Side-chain replacements in a nanobody against a prophage protein

The starting design is a 124-residue nanobody that meets its target mainly through CDR3, with help from the other CDRs and the framework. The target is a prophage protein from Gammaproteobacteria, or possibly one domain of it.

Target sequence: MIVPVDVNRDEHGYWTHPALTRSGCETPAELCYWLRTHGLECFVMTMRDEATEAFAAGFTDEAPDARGWLLEPPDNDGWFLGSVHDTSDGPVCYWFRNTTKA

Starting nanobody: QVQLQESGGGLVQPGGSLRLSCAASGRTDRTESMGWFRQAPGKGREFVASIRLSDGDTDYTDSVKGRFTISRDNAKNTMYLQMNNLKPEDTATYYCARILSGRYSFGTPLKYHWGQGTQVTVSS

The two are predicted to dock like this:
Amino acid sequence: MIVPVDVNRDEHGYWTHPALTRSGCETPAELCYWLRTHGLECFVMTMRDEATEAFAAGFTDEAPDARGWLLEPPDNDGWFLGSVHDTSDGPVCYWFRNTTKA
Amino acid sequence: QVQLQESGGGLVQPGGSLRLSCAASGRTDRTESMGWFRQAPGKGREFVASIRLSDGDTDYTDSVKGRFTISRDNAKNTMYLQMNNLKPEDTATYYCARILSGRYSFGTPLKYHWGQGTQVTVSS
Repeated sequence: MIVPVDVNRDEHGYWTHPALTRSGCETPAELCYWLRTHGLECFVMTMRDEATEAFAAGFTDEAPDARGWLLEPPDNDGWFLGSVHDTSDGPVCYWFRNTTKA
Repeated sequence: QVQLQESGGGLVQPGGSLRLSCAASGRTDRTESMGWFRQAPGKGREFVASIRLSDGDTDYTDSVKGRFTISRDNAKNTMYLQMNNLKPEDTATYYCARILSGRYSFGTPLKYHWGQGTQVTVSS
């Protein structure tokens, strides 16, 4: 069972859950399979949509990174951080939630 | 271009020790972690150990905890895996991995650069 762990974002605001690091997933298909086999839901947020002012401000000094993004889960129902990582369209974060319920 | 060269594999008796080295040349700014994976014949590649570069946090698969220690020498750009109390079940090809964050992947959080592997054989 994958559980929340302490988050320590790097100097650019990025971080990846150790369970993802150990997964070896290199493609979207592998990631989708990995989520399913571990009973995880994944909610995706983009900095462009969720922290528009911080995202735009990142262009004033250098290429945008995730430093100014205050991360909040979609709701208070069991979400924990899976990753904050860069993409060609700006920073993205994944929220994980276990789907195993009574 | 990052190149990884493993060394230190070999044949050892049960209970013995080996120290694997992984030398990295060429570097990018986006290394999130370095680690070791292993693959026994006829099996999938499995995680062994990792070290996160930002804070030095280490992780181990359960079957090696207390026996294996991952470490890194930043000055030499080299990662080590000290393997003690080796068991026949540890027999595998061991791959060093440089694990890149974000922009270097295509639709996933991480991209893995694999070494060529070094053989570890534990046999009486």

Numbering runs sequentially along each chain and follows no antibody scheme. Every structure and outcome here is a computed prediction, with no laboratory measurement behind it.

In CDR3, P109 nestles among the target's L20, S83, H85 and Y94, flanked by T108 against target T27 and P28, and by L110 against target T16 and T21. Binder Y112 hydrogen-bonds to the target backbone at L20, T21 and G24, and R103 holds target D86 through a salt bridge and a backbone hydrogen bond. R30 in CDR1 also pairs with that aspartate.

The target's R22 lies against framework residues F37 and F47, forms a salt bridge with D59 of CDR2 and hydrogen-bonds to the backbone of binder Y60. Further hydrogen bonds join binder R52 to the target's T16 backbone, binder D55 to target N8, and binder W114 to target E26. Each candidate carries one replacement in the nanobody and is compared with the parent, the best design up to that point.

Candidate 1. Here is the call for T108G: predicted binding is down. The CDR3 threonine rests against target T27 and P28, whereas glycine only grazes target H85 and D86. Binder F37, I99 and L110 gain some packing, but R30 and R103 lose bonds to target D86, and Y60 loses its bond to target R22. Removing the side chain probably costs both surface contact and loop rigidity, and the starting design remains the parent.

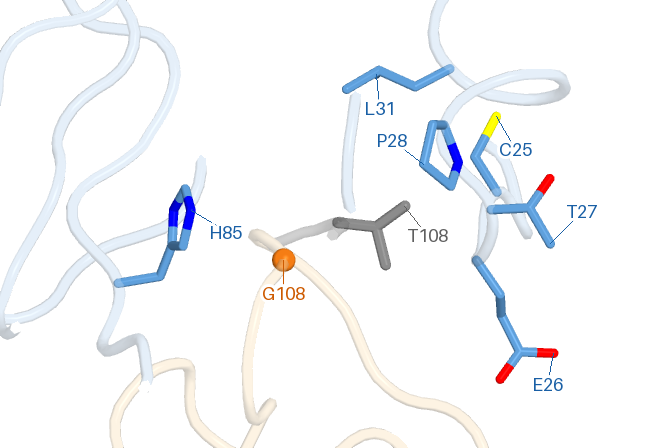
T108G near target T27, P28 and H85, with the old side chain in gray, the new one in orange and target residues in blue. Throughout, dashed lines are the polar contacts of just the one model drawn; only those that persist from model to model count as bonds in the text.

Candidate 2. With S101F, the binder may well bind the target far less avidly. The CDR3 serine has no lasting contact with the target, and the phenylalanine version cannot be placed reliably. No lost contact explains this, although a large ring might crowd the loop or disturb its fold.

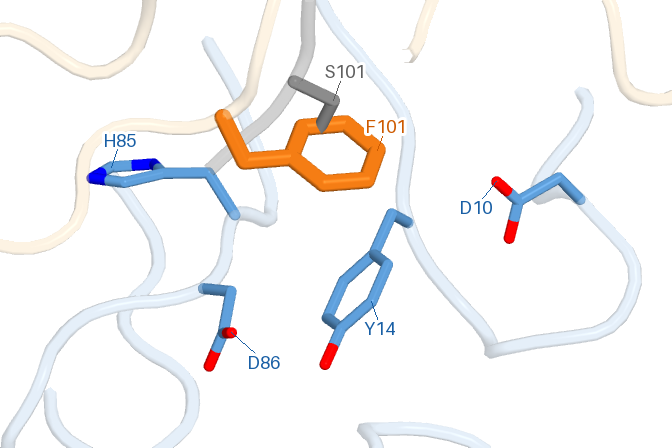
S101F with target D10, Y14, H85 and D86.

Candidate 3. Owing to L110I, the modelled complex strengthens. Leucine at this CDR3 position touches target T16 and T21, while isoleucine keeps only T21, and the nanobody settles differently. Binder F37 now meets target G24, binder I99 meets target T21, and binder G102 forms a backbone hydrogen bond with target D86. The links from binder R30, R52 and D55 to target D86, T16 and N8 disappear. The gain seems to come from reseating the binder, perhaps because isoleucine branches closer to the backbone. L110I becomes the parent.

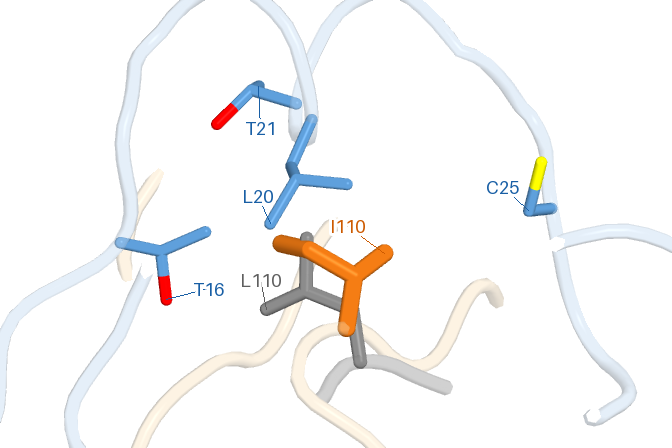
L110I with target T16, L20, T21 and C25.

Candidate 4. The call for R103Q is that predicted binding falls sharply. In the new parent, this CDR3 arginine lies against target H12 and Y14 and hydrogen-bonds to H12. Glutamine gives that up for a backbone bond to target D86. The binder moves, regaining the starting links of R30, R52 and D55, but its G102 and G107 lose their backbone bonds to target D86 and its F37 leaves target G24. A shorter, neutral side chain apparently cannot hold the parent's arrangement.

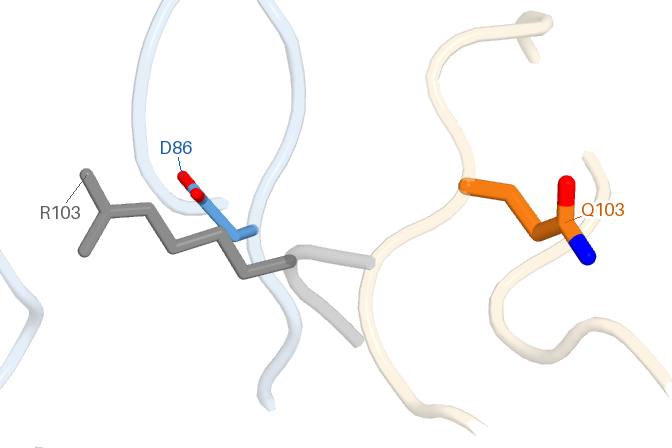
R103Q and target D86, with the old binder laid onto the new pose.

Candidate 5. With R103L, the binder is expected to hold the target much less tightly. Leucine cannot make arginine's hydrogen bond to target H12, leaves target Y14 and merely brushes target D86. The binder moves, trading the same contacts elsewhere as with glutamine. Hydrophobic bulk seems a poor substitute for arginine's reach and polar tip.

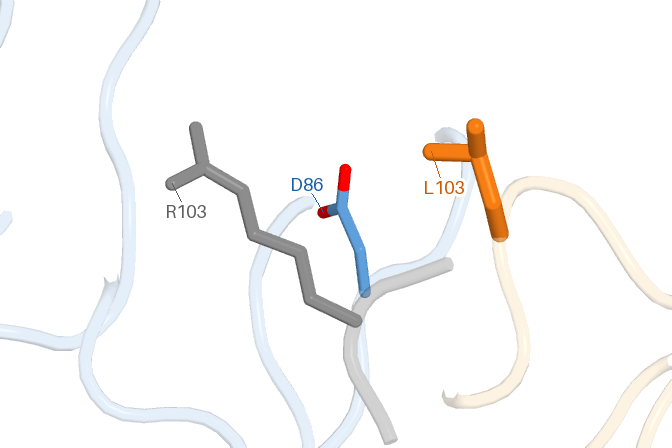
R103L and target D86, with the old binder superposed on the new pose.

Candidate 6. Owing to P109I, the predicted complex weakens greatly. The parent's proline sits in a largely hydrophobic hollow formed by target L20, L31, S83, H85 and Y94, and its backbone hydrogen-bonds to target T16. With isoleucine, no dependable binding arrangement emerges. Since isoleucine is also nonpolar, proline's compact shape or its restraint of CDR3 is probably what matters.

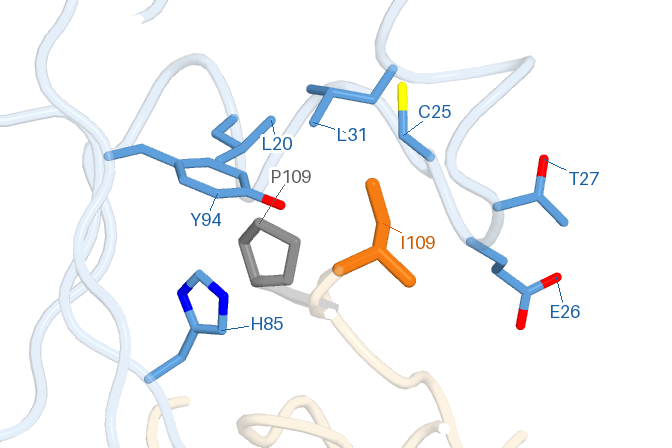
P109I among target L20, L31, H85 and Y94.

Candidate 7. For R103Y, the computed verdict is that binding is far down. Tyrosine could in principle stack against target H12 and Y14, where arginine lies, yet the binder finds no convincing position. A rigid, neutral ring apparently cannot stand in for the flexible, charged chain.

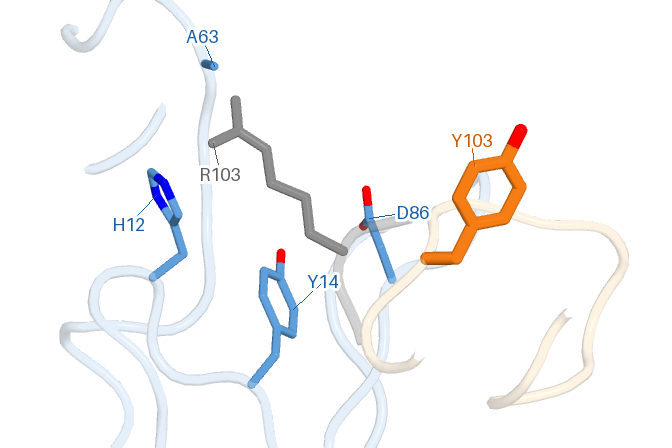
R103Y laid onto the parent's pose, beside target H12, Y14, A63 and D86.

Candidate 8. With S105D, predicted binding is much less avid. This CDR3 serine only skims target H85, and aspartate keeps no regular contact. Elsewhere, binder G107 loses its backbone bond to target D86, and binder P109 loses touch with target L31. The added negative charge may unsettle a loop that must lie against an acidic target residue.

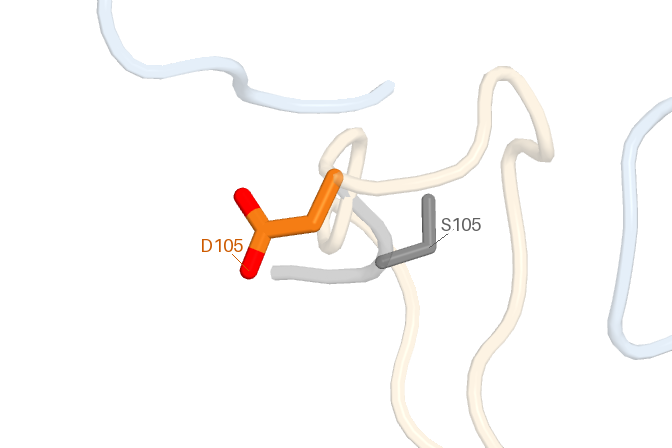
S105D with the old binder laid onto the new pose and no target residue close enough to be drawn.

Candidate 9. G102F leaves the modelled complex far weaker. The CDR3 glycine hydrogen-bonds backbone to backbone with target D86, and the phenylalanine version has no trustworthy placement. Such a bond needs a close approach to the target's strand, which a large aromatic side chain could obstruct.

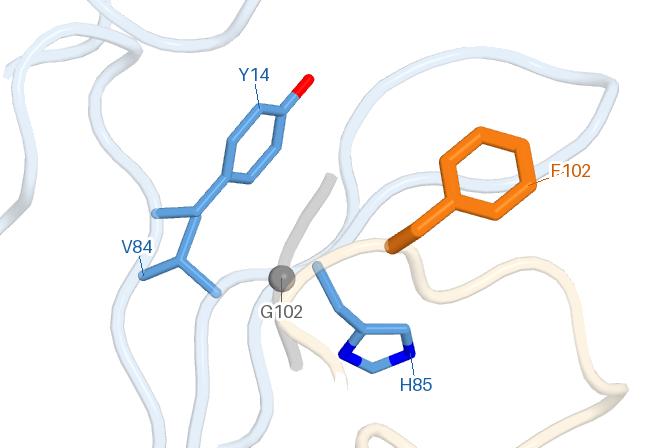
G102F laid onto the parent's pose, near target Y14, V84 and H85.

Candidate 10. The call for G107S is a steep drop in predicted binding. This CDR3 glycine also bonds to the backbone of target D86, and with serine the binder's location becomes uncertain. Even a small side chain may be too much here, or the loop may need backbone angles that glycine adopts most easily.

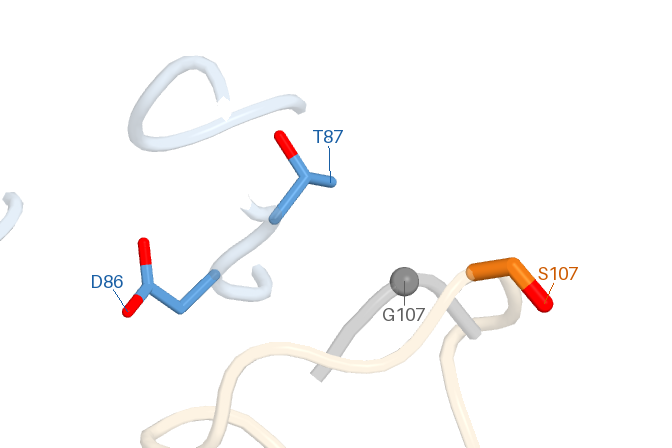
G107S beside target D86 and T87.

Candidate 11. With D59Y, the binder may well grip the target far less firmly. The CDR2 aspartate forms a salt bridge with R22 on a target helix, and the tyrosine version yields no reliable complex. The likely cost is the loss of the negative charge that balances this arginine, though added bulk could contribute.

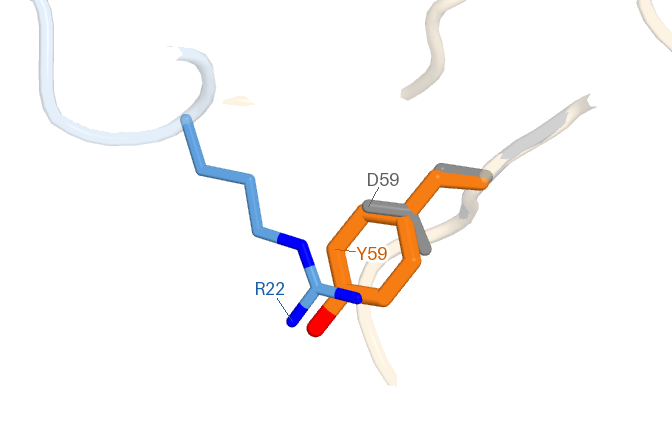
D59Y superposed on the parent's pose, with target R22.

Candidate 12. Owing to R103V, the computed complex weakens severely. Valine is short and has no side-chain hydrogen-bond donor, so it is unlikely to reproduce arginine's contacts with target H12 and Y14. No credible placement is found, so there are no new contacts to compare.

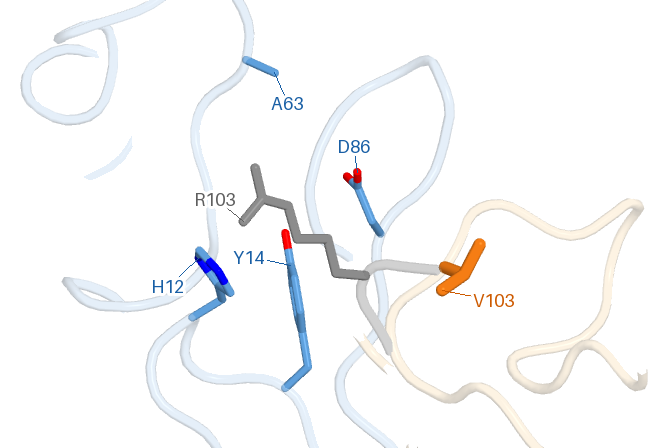
R103V with target H12, Y14, A63 and D86.

Candidate 13. Here is the call for R103T: predicted binding is down by a wide margin. Threonine abandons target H12 and Y14 and lightly touches target D86 and T87. The repositioned binder recovers the R52 and D55 hydrogen bonds and the contact of its T108 with target T27. However, binder G102 and G107 release target D86, and binder F37 leaves target G24. Like the other replacements at 103, this suggests a need for length and positive charge, without separating the two.

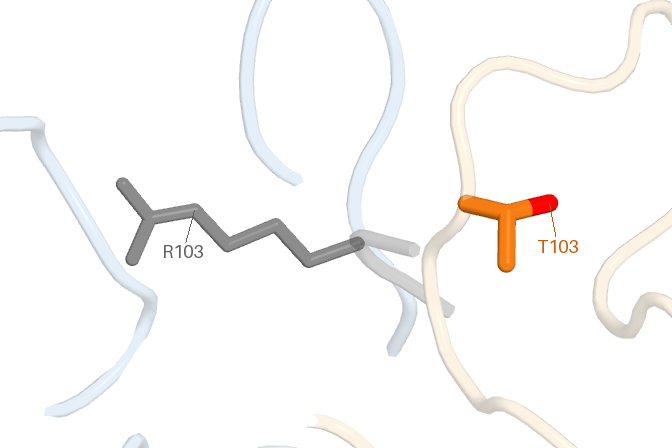
R103T with the old binder superposed on the new pose and no target residue near enough to be shown.

Candidate 14. With D59H, the binder is expected to bind far less avidly. Histidine is polar but offers no negative charge to target R22, and the complex cannot be modelled with any assurance. Together with the tyrosine result, this points to the salt bridge as an anchor, although both replacements also introduce a ring.

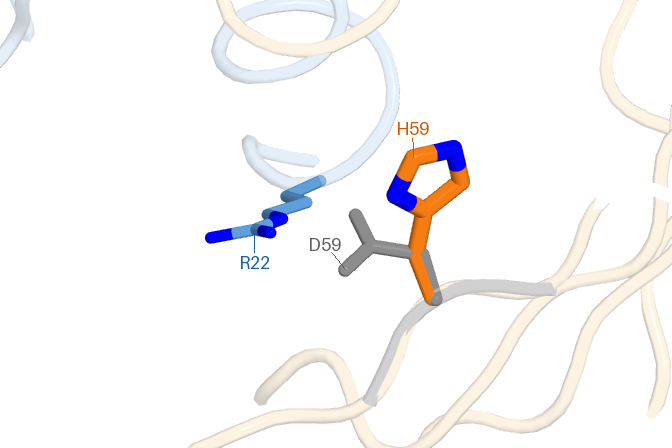
D59H laid onto the parent's pose, with target R22.

Candidate 15. P109T greatly weakens the predicted complex. Threonine is near proline in size, but it frees the backbone and brings a hydroxyl to the hollow lined by target L20, L31 and Y94. As with isoleucine, no dependable arrangement results, which supports a role for the proline ring itself.

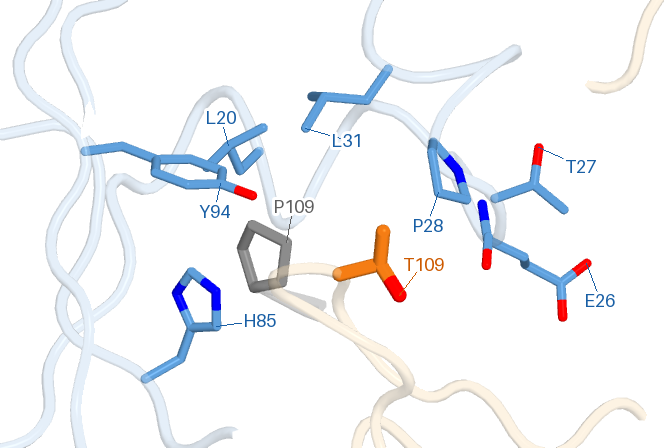
P109T laid onto the parent's pose, among target L20, L31, H85 and Y94.

Candidate 16. The call for I99V is that modelled binding is far lower. The isoleucine at the base of CDR3 rests against target T21, and the valine version cannot be positioned reliably. That contact alone hardly explains so large an effect from one carbon atom, so I99 may also brace the loop.

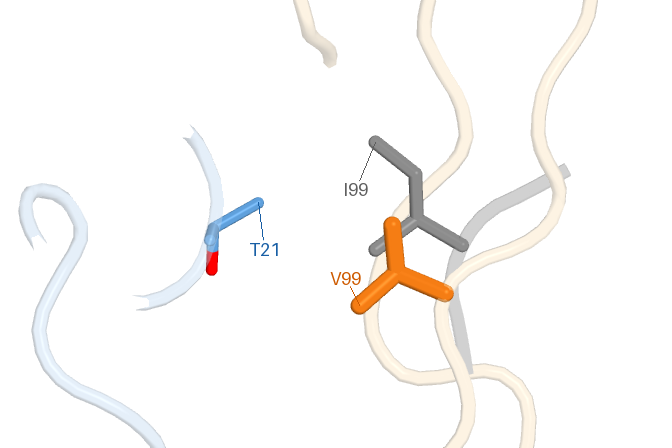
I99V beside target T21.

Candidate 17. With G102P, the binder may well bind the target about as before. Proline keeps glycine's backbone bond to target D86 and adds contact with target Y14, W15 and H85, while binder P109 loses contact with target S83. Position 102 thus appears to accept a compact ring, though not phenylalanine. The added contact brings no clear gain, and the parent keeps glycine.

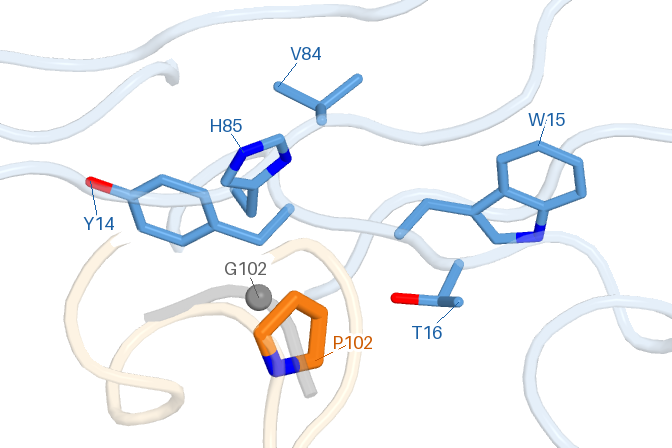
G102P with target Y14, W15, T16, V84 and H85.

Candidate 18. Owing to G107F, the computed complex loses much of its strength. Phenylalanine replaces a glycine that lies backbone to backbone with target D86, and no convincing bound arrangement appears. Serine fares similarly, so the likely obstacle is having a side chain here at all.

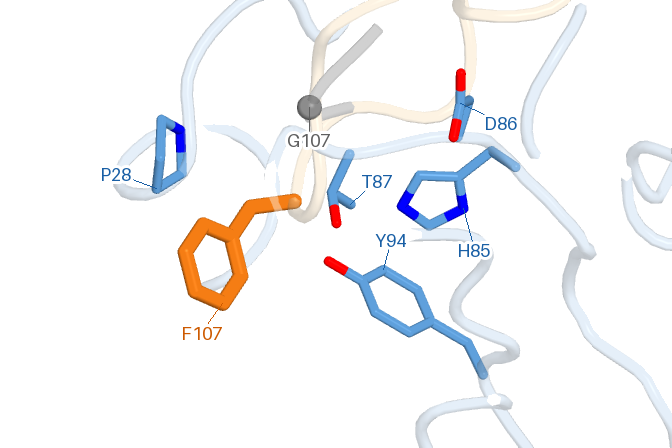
G107F laid onto the parent's pose, near target P28, H85, D86, T87 and Y94.

Candidate 19. Here is the call for T108F: predicted binding is up. In this parent, threonine makes only glancing contact with target E26 and H85. Phenylalanine spreads across target C25, E26, T27, P28 and L31, while binder P109 gives up its contact with L31. The ring probably buries a patch that threonine leaves poorly covered, consistent with the earlier setback for glycine here. T108F is carried forward.

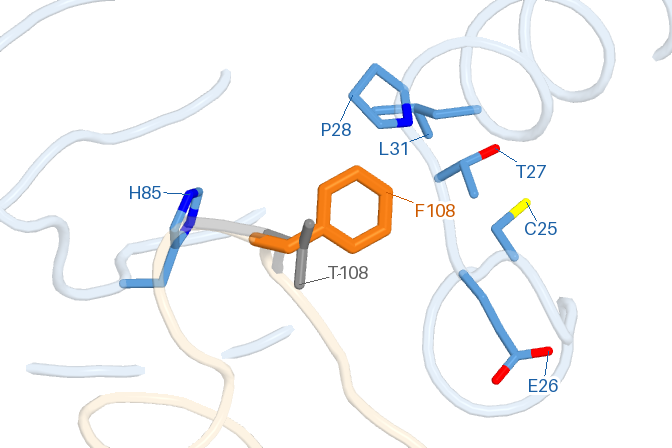
T108F with target C25, E26, T27, P28, L31 and H85.

The best design overall is T108F/L110I. It is predicted to bind far better than the starting design, and its interface is modelled with confidence.

Final nanobody: QVQLQESGGGLVQPGGSLRLSCAASGRTDRTESMGWFRQAPGKGREFVASIRLSDGDTDYTDSVKGRFTISRDNAKNTMYLQMNNLKPEDTATYYCARILSGRYSFGFPIKYHWGQGTQVTVSS

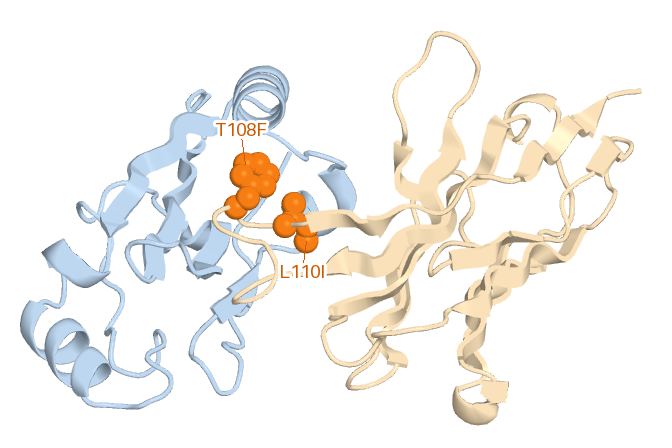
The whole final complex, with the target in pale blue, the binder in pale orange and the side chains that differ from the start as orange spheres.

For this target, the predictions favor a CDR3 that lies close along the strand carrying target D86 and covers the neighboring hydrophobic surface. They favor a large aromatic residue at binder position 108, over target C25 to P28 and L31, and proline at 109, in the hollow of target L20, S83, H85 and Y94. Isoleucine is preferred at both 99 and 110, against target T21. The backbone bonds to target D86 are best served by glycine at binder 107 and by glycine or proline at 102.

The favored charges are arginine at binder 103, which in the final design lies against target Y14 and hydrogen-bonds to the backbone of target P64, and aspartate at binder 59, paired with target R22. Binder F37 and F47 also meet R22, binder Y112 bonds to the target backbone at L20, T21 and G24, and binder W114 bonds to target E26, though none of these was varied.

The predictions argue against large rings at binder 101 and 102, a side chain at 107, negative charge at 105, trimming 99 or 108, and giving up D59, R103 or P109. They also give little reason to chase the starting links of binder R30, R52 and D55, since the candidates that restore them while losing R103 and the glycine backbone bonds fare much worse.